Researcher: A glutamate on a strand of our target, pullulanase from Sporosarcina, takes hydrogen bonds from the starting nanobody's CDR3 loop.

The target is: MQIVNGTVEELIDPTGIIEGQRYEVLLTVKVDEEDELFNEEGTGLRMLYSVKDGQRKMLTYQFYELATGSPFDVEWDEEEQAAAEQYSTGLFPAL

The starting binder is: EVQLLESGGGEVQPGGSLRLSCAASGFTFSRNPLSWYRQAPGKQREWVSTIYPNGKPTYAESVKGRFTISRDNAKNTLYLQMSSLRAEDTAVYYCAKGKGNNGWLAEYGYGLDYWGQGTLVTVKP

The two are predicted to dock like this:
Amino acid sequence: MQIVNGTVEELIDPTGIIEGQRYEVLLTVKVDEEDELFNEEGTGLRMLYSVKDGQRKMLTYQFYELATGSPFDVEWDEEEQAAAEQYSTGLFPAL
Amino acid sequence: EVQLLESGGGEVQPGGSLRLSCAASGFTFSRNPLSWYRQAPGKQREWVSTIYPNGKPTYAESVKGRFTISRDNAKNTLYLQMSSLRAEDTAVYYCAKGKGNNGWLAEYGYGLDYWGQGTLVTVKP
């Protein structure tokens, strides 16, 4: 799995109740054609982060089809998780 | 212009069933996730269910096993089959869509910018 690019966007809490700030990280990933995650229109990895008191925590993640938003039922392994979270760290501005 | 129109609401006895519909237009229906929300009187809107273009449904714990979300891409229509209805299911039900095709955070209340006018479901005491 190769991470091609990524974005981070702050999510606005519609209720005004949630403590801390939430961020959506969207990564574009490239996989081999024989991979379960392969999709001709592209594959993504999306993550929800919480930032509270200077602490950033990944709350959940999902592989998905870029064209439709449809999820894959595939869990990441330790290497994929480490790569994704390390890449995501570089997307956030310095605290 | 994105348009979402709910129908199928009404009064029902406890344990009863209803099927809600949402007619959609103004976007490529078959390529977009769609969601149902509900709002009971005096409460905040609550996520009910999301369905993705690949047909995968997700449900709130409070409705899992009782409600079934489905879609008919030929008719551009979203459905919610409700069964084993309870008094706490009384609410205005809304269908909803985010900008683009990324609606995965609907259960957290994020990323949904288009809403229908709603249809009222009343479950009698």

Modeller: That is target E24, which meets binder N102 and W104. The structures are computed, and every change in binding is a prediction rather than a measurement.

Researcher: Binder Y52 rests against target G69, S70 and P71. What does Y52R do?

Modeller: The candidate ranks far lower, with no reliable placement on the target. Flexible, charged arginine probably substitutes poorly for a flat ring against this loop.

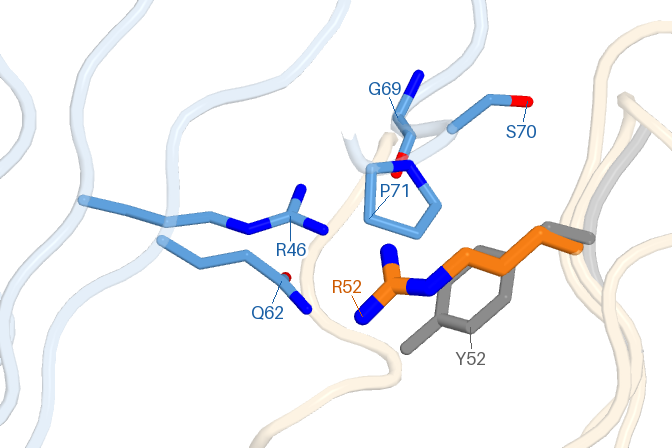
Y52R is overlaid on the baseline pose, with the old side chain gray, the new one orange and target residues, including G69, S70 and P71, blue. In every panel, a dashed line is a polar contact in that particular model; some don't hold up in repeat predictions, and the text doesn't count them.

Researcher: And Y108F with G109P? Y108 contacts target L48, while G109 grazes target P14.

Modeller: Computed binding drops sharply, and no dependable complex emerges. Proline may distort CDR3, though the lost hydroxyl could also matter.

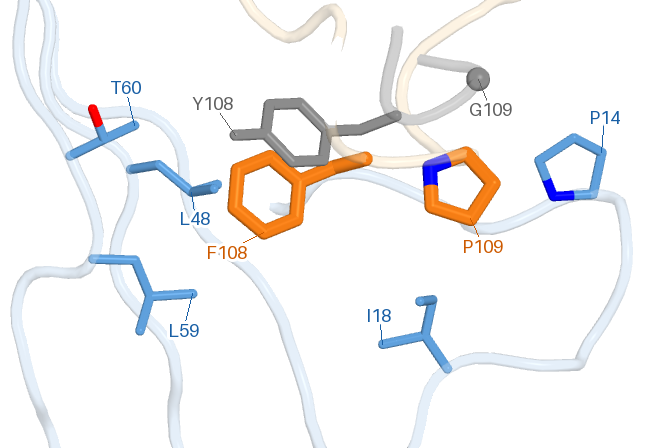
Y108F and G109P appear with target P14, I18 and L48.

Researcher: What about Y52V, replacing the ring beside target G69 to P71?

Modeller: It ranks far lower, its placement uncertain. Valine is hydrophobic but probably too short to cover that loop.

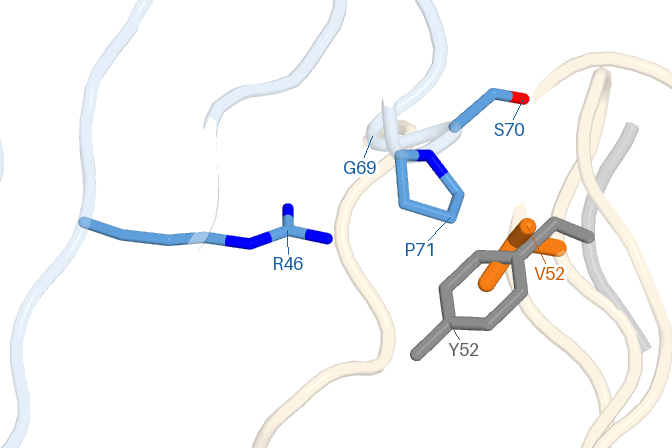
Y52V is overlaid on the baseline pose beside target G69, S70 and P71.

Researcher: P33 brushes target T68, and Y110 lies against target L11, I12 and R22. How does P33I with Y110F fare?

Modeller: It ranks higher and becomes the baseline. I33 grazes target R46 and G69, and F110 contacts target L11, P14 and R22. Binder Y52 gains a hydrogen bond to target Q62, while binder N101 loses some contacts. Phenylalanine may suit the largely nonpolar patch, but neither mutation can be credited alone.

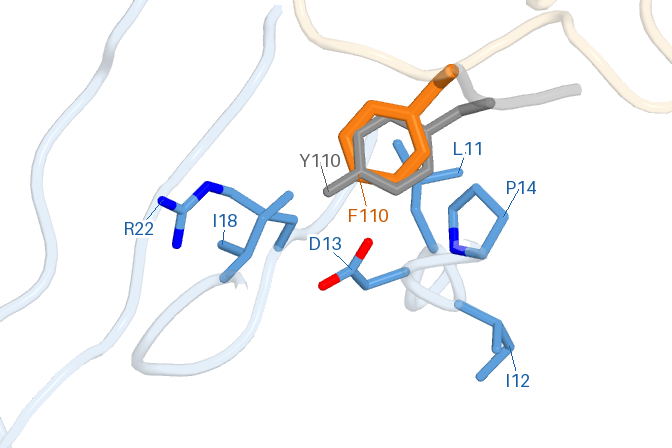
Y110F appears with target L11, P14 and R22.

Researcher: And Y52S with W104T? Y52 now touches target Q62 and P71. W104 hydrogen-bonds to target E24 and lies across target R46, M47 and T60 to Q62.

Modeller: Computed binding falls steeply, leaving no trustworthy pose. Small polar side chains probably cannot cover the surface those rings did.

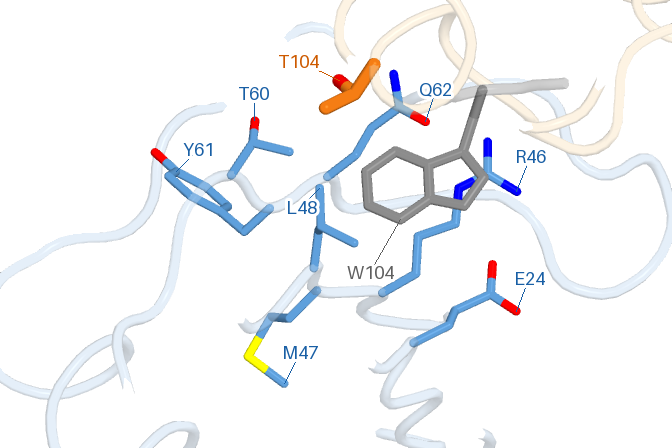
W104T is overlaid on the baseline pose near target E24, R46 and Y61.

Researcher: Binder N32, in CDR1, has no lasting target contact. What follows from N32Y?

Modeller: Computed binding goes up, so Y32 joins the baseline. It makes no steady contact either, but binder N101 gains a hydrogen bond to the target's A67 backbone, and CDR2 contacts rearrange. The effect may be indirect, through loop shape.

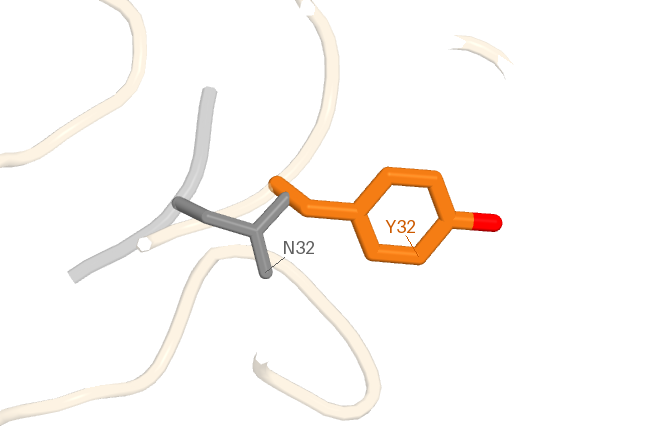
N32Y is shown with no target residue close enough to draw.

Researcher: Take P53N with N101Q. P53 grazes target T68, while N101 bonds to that A67 backbone and touches target T68 and G69.

Modeller: The pair ranks lower. N53 hydrogen-bonds to target T68 and S70, and Q101 bonds to the target's L66 backbone, touching its Y64 and G69. Added flexibility may cost more than these bonds return.

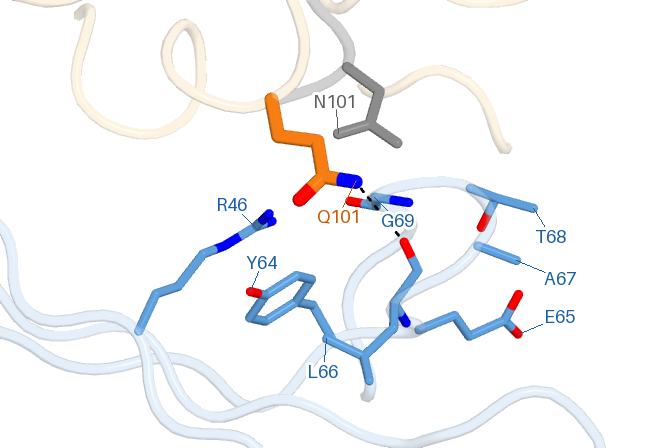
N101Q appears with target Y64, L66, A67 and G69.

Researcher: And P53L alone, at that light contact with target T68?

Modeller: It ranks far lower, although L53 sits more fully against T68 and binder K56 bonds to the target's P71 backbone. The contacts don't explain this; proline's rigidity may hold CDR2 in shape.

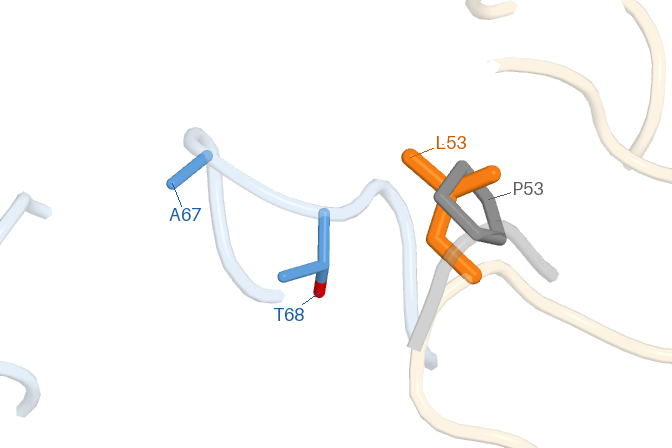
P53L appears beside target A67 and T68.

Researcher: Binder P57 makes no steady contact. What does P57G do?

Modeller: Computed binding goes down. G57 also stays clear of the target, but CDR2 contacts shift and binder N101 loses its bond to target A67. Glycine may loosen the loop.

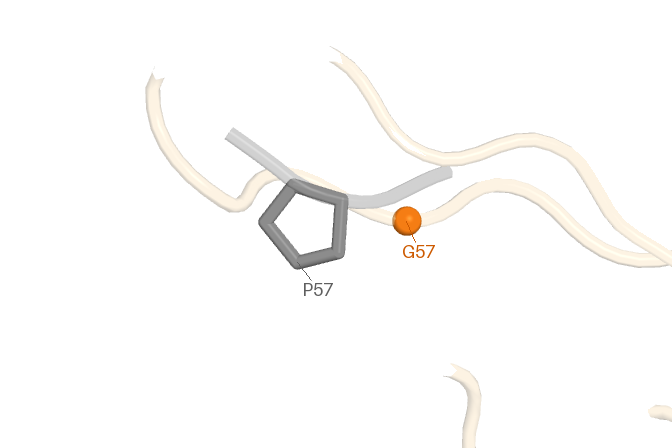
P57G is shown with no target residue nearby.

Researcher: F110 now covers target L11 to P14 and I18. What about F110M?

Modeller: That candidate ranks far lower. M110 keeps only target L11 and I18, suggesting that a slender chain covers this patch less well than a ring.

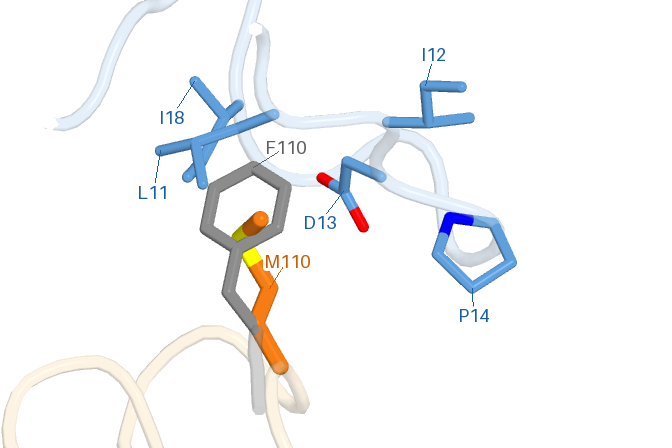
F110M appears with target L11 to P14 and I18.

Researcher: And G109A, where glycine just brushes target P14?

Modeller: Computed binding goes far down. A109 has no steady contact, and CDR2 contacts rearrange. CDR3 may need a backbone bend that glycine adopts most easily.

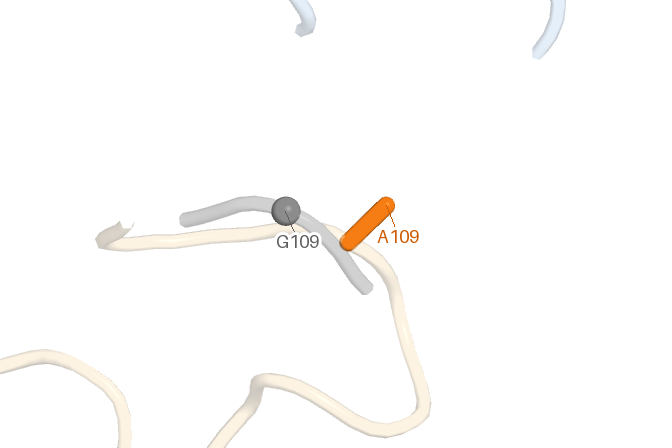
G109A is shown without any neighbouring target residue.

Researcher: What does G109V do at that same glancing contact with target P14?

Modeller: It too ranks far lower, and has no reliable pose. A branched side chain would plausibly hinder the same bend.

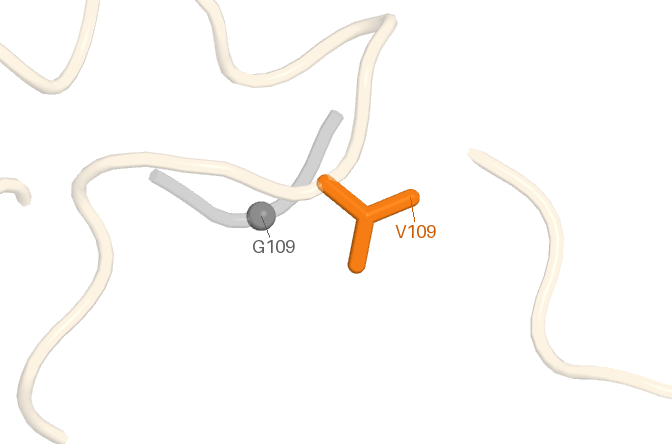
G109V is shown with no target residue in range.

Researcher: Consider Y52R with N54S. Y52 lies along target G69 to P71, while N54 touches target T68 and hydrogen-bonds to target S70.

Modeller: Computed binding falls a long way, and the binder shifts. R52 touches target P71 and forms a salt bridge with target D73, to which S54 also bonds. Binder N101 loses its hold on target A67 and T68. The new polar contacts apparently cannot replace the earlier fit.

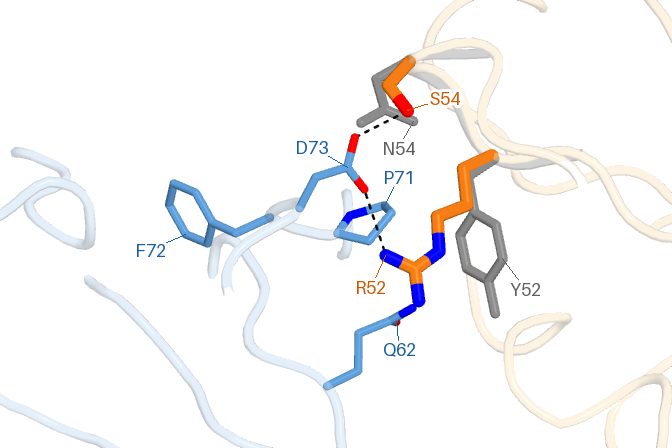
Y52R and N54S appear near target P71 and D73, with the old binder overlaid on the new pose.

Researcher: Binder L34, in CDR1, has no stable target contact. How does L34M fare?

Modeller: It ranks higher and is carried into the baseline. M34 makes no steady contact, and binder F110 loses target P14, so the contacts offer no explanation. Methionine might adjust the nanobody's internal packing.

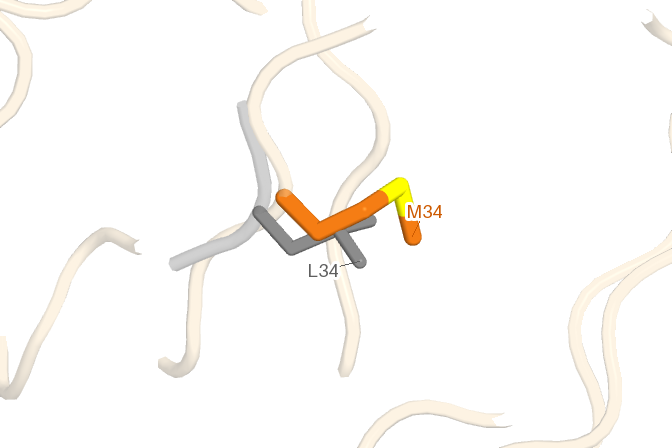
L34M is shown with no target residue nearby.

Researcher: F110 now rests on target L11 and D13. What about F110S?

Modeller: Computed binding drops steeply, with no credible placement. Serine is probably too small and polar to cover the target's leucine.

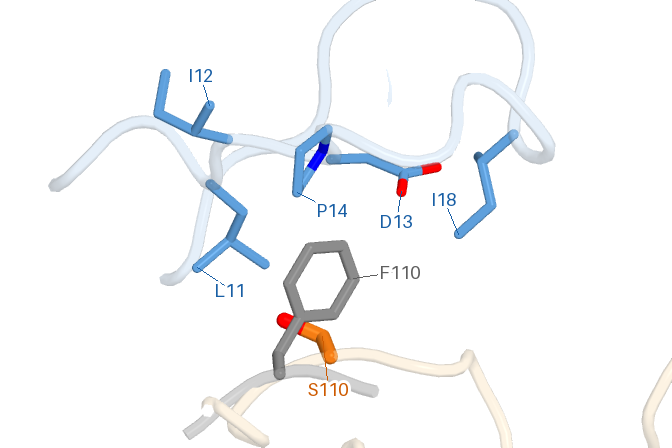
F110S appears with target L11, D13 and P14.

Researcher: And W104E? The tryptophan bonds to target E24 and spans target R46 to L48 and T60 to Q62.

Modeller: The candidate ranks far lower, without a dependable pose. Glutamate removes the broad ring and its hydrogen-bond donor, and may repel target E24.

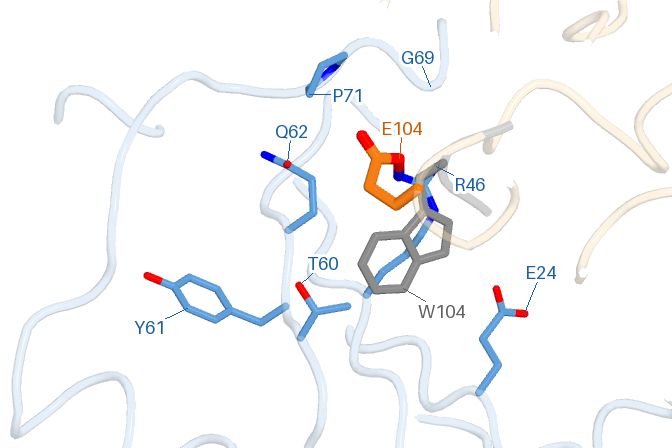
W104E appears with target E24, R46 and Q62.

Researcher: What of Y52R with L105T? Y52 lines target G69 to P71, and L105 contacts target L48.

Modeller: Computed binding goes down sharply, and the complex is uncertain. Threonine may weaken a nonpolar contact, but Y52R alone already ranks far lower, so the share due to L105T is unknown.

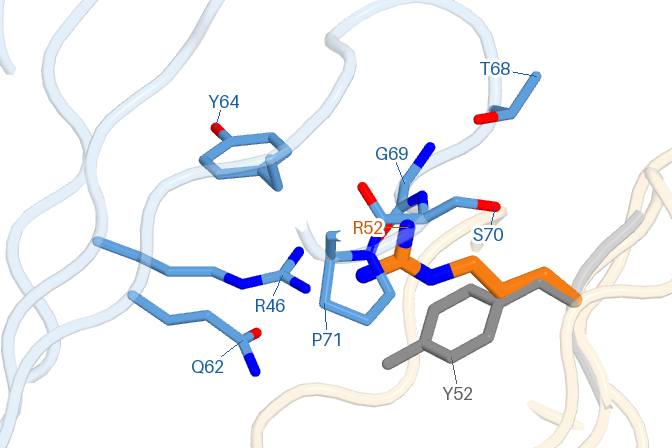
Y52R is overlaid on the baseline pose near target Q62 and G69 to P71.

Researcher: N101 bonds to the target backbone at L66 and A67 and touches target T68 and G69. What does N101G do?

Modeller: It ranks far lower. G101 only grazes target T68, and contacts gained by binder K56, Y108 and F110 do not compensate. The asparagine amide probably anchors this target loop.

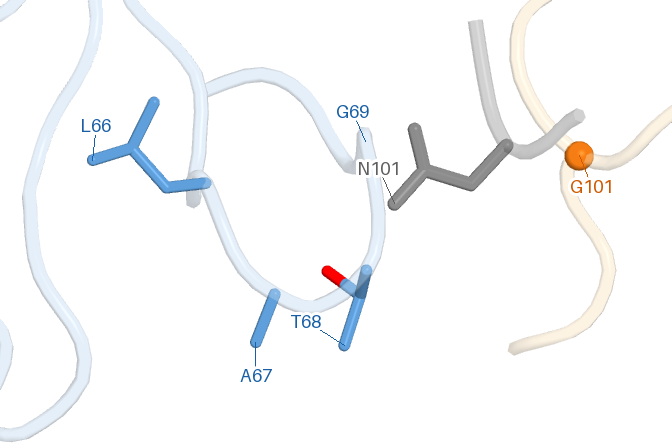
N101G appears with target L66 to G69.

Researcher: And P53H with F110I? P53 brushes target T68, while F110 meets target L11 and D13.

Modeller: Computed binding falls far, and no reliable pose emerges. Losing the rigid proline, the aromatic ring or both could be responsible.

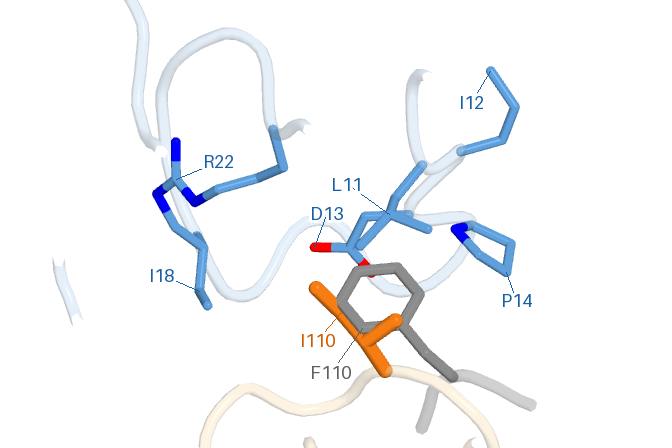
F110I appears with target L11, D13 and P14.

Researcher: Which design ranks highest overall?

Modeller: The one carrying N32Y, P33I, L34M and Y110F. It ranks far higher than the start, with a confidently predicted interface.

Its sequence is: EVQLLESGGGEVQPGGSLRLSCAASGFTFSRYIMSWYRQAPGKQREWVSTIYPNGKPTYAESVKGRFTISRDNAKNTLYLQMSSLRAEDTAVYYCAKGKGNNGWLAEYGFGLDYWGQGTLVTVKP

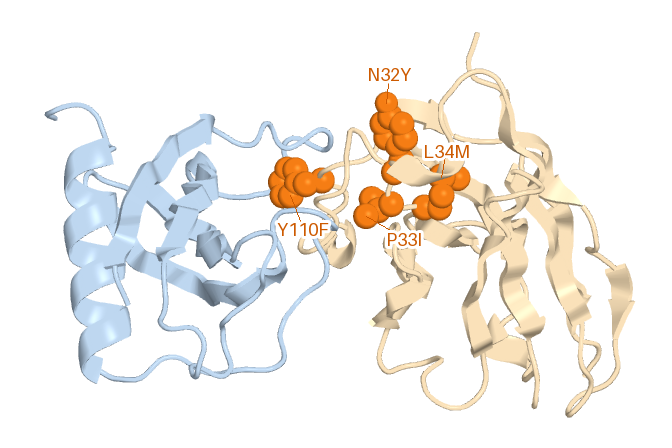
The final complex shows the target in pale blue and the binder in pale orange, with mutated side chains as orange spheres.

Researcher: So what does this target want from a binder?

Modeller: The predictions favor aromatic rings at separate patches: binder W104 across the strands, donating a hydrogen bond to target E24; binder Y52 along target G69 to P71; and binder F110 against target L11. They also favor a short amide, binder N101, reaching the target backbone at L66 and A67. Binder N54, K56, N102 and L105 add contacts, though no candidate tests them alone.

Behind the interface, the predictions prefer binder Y32 and M34, and keeping P53, P57 and G109, probably for loop shape. They disfavor replacing the rings with small, aliphatic or charged side chains, even where a new salt bridge forms.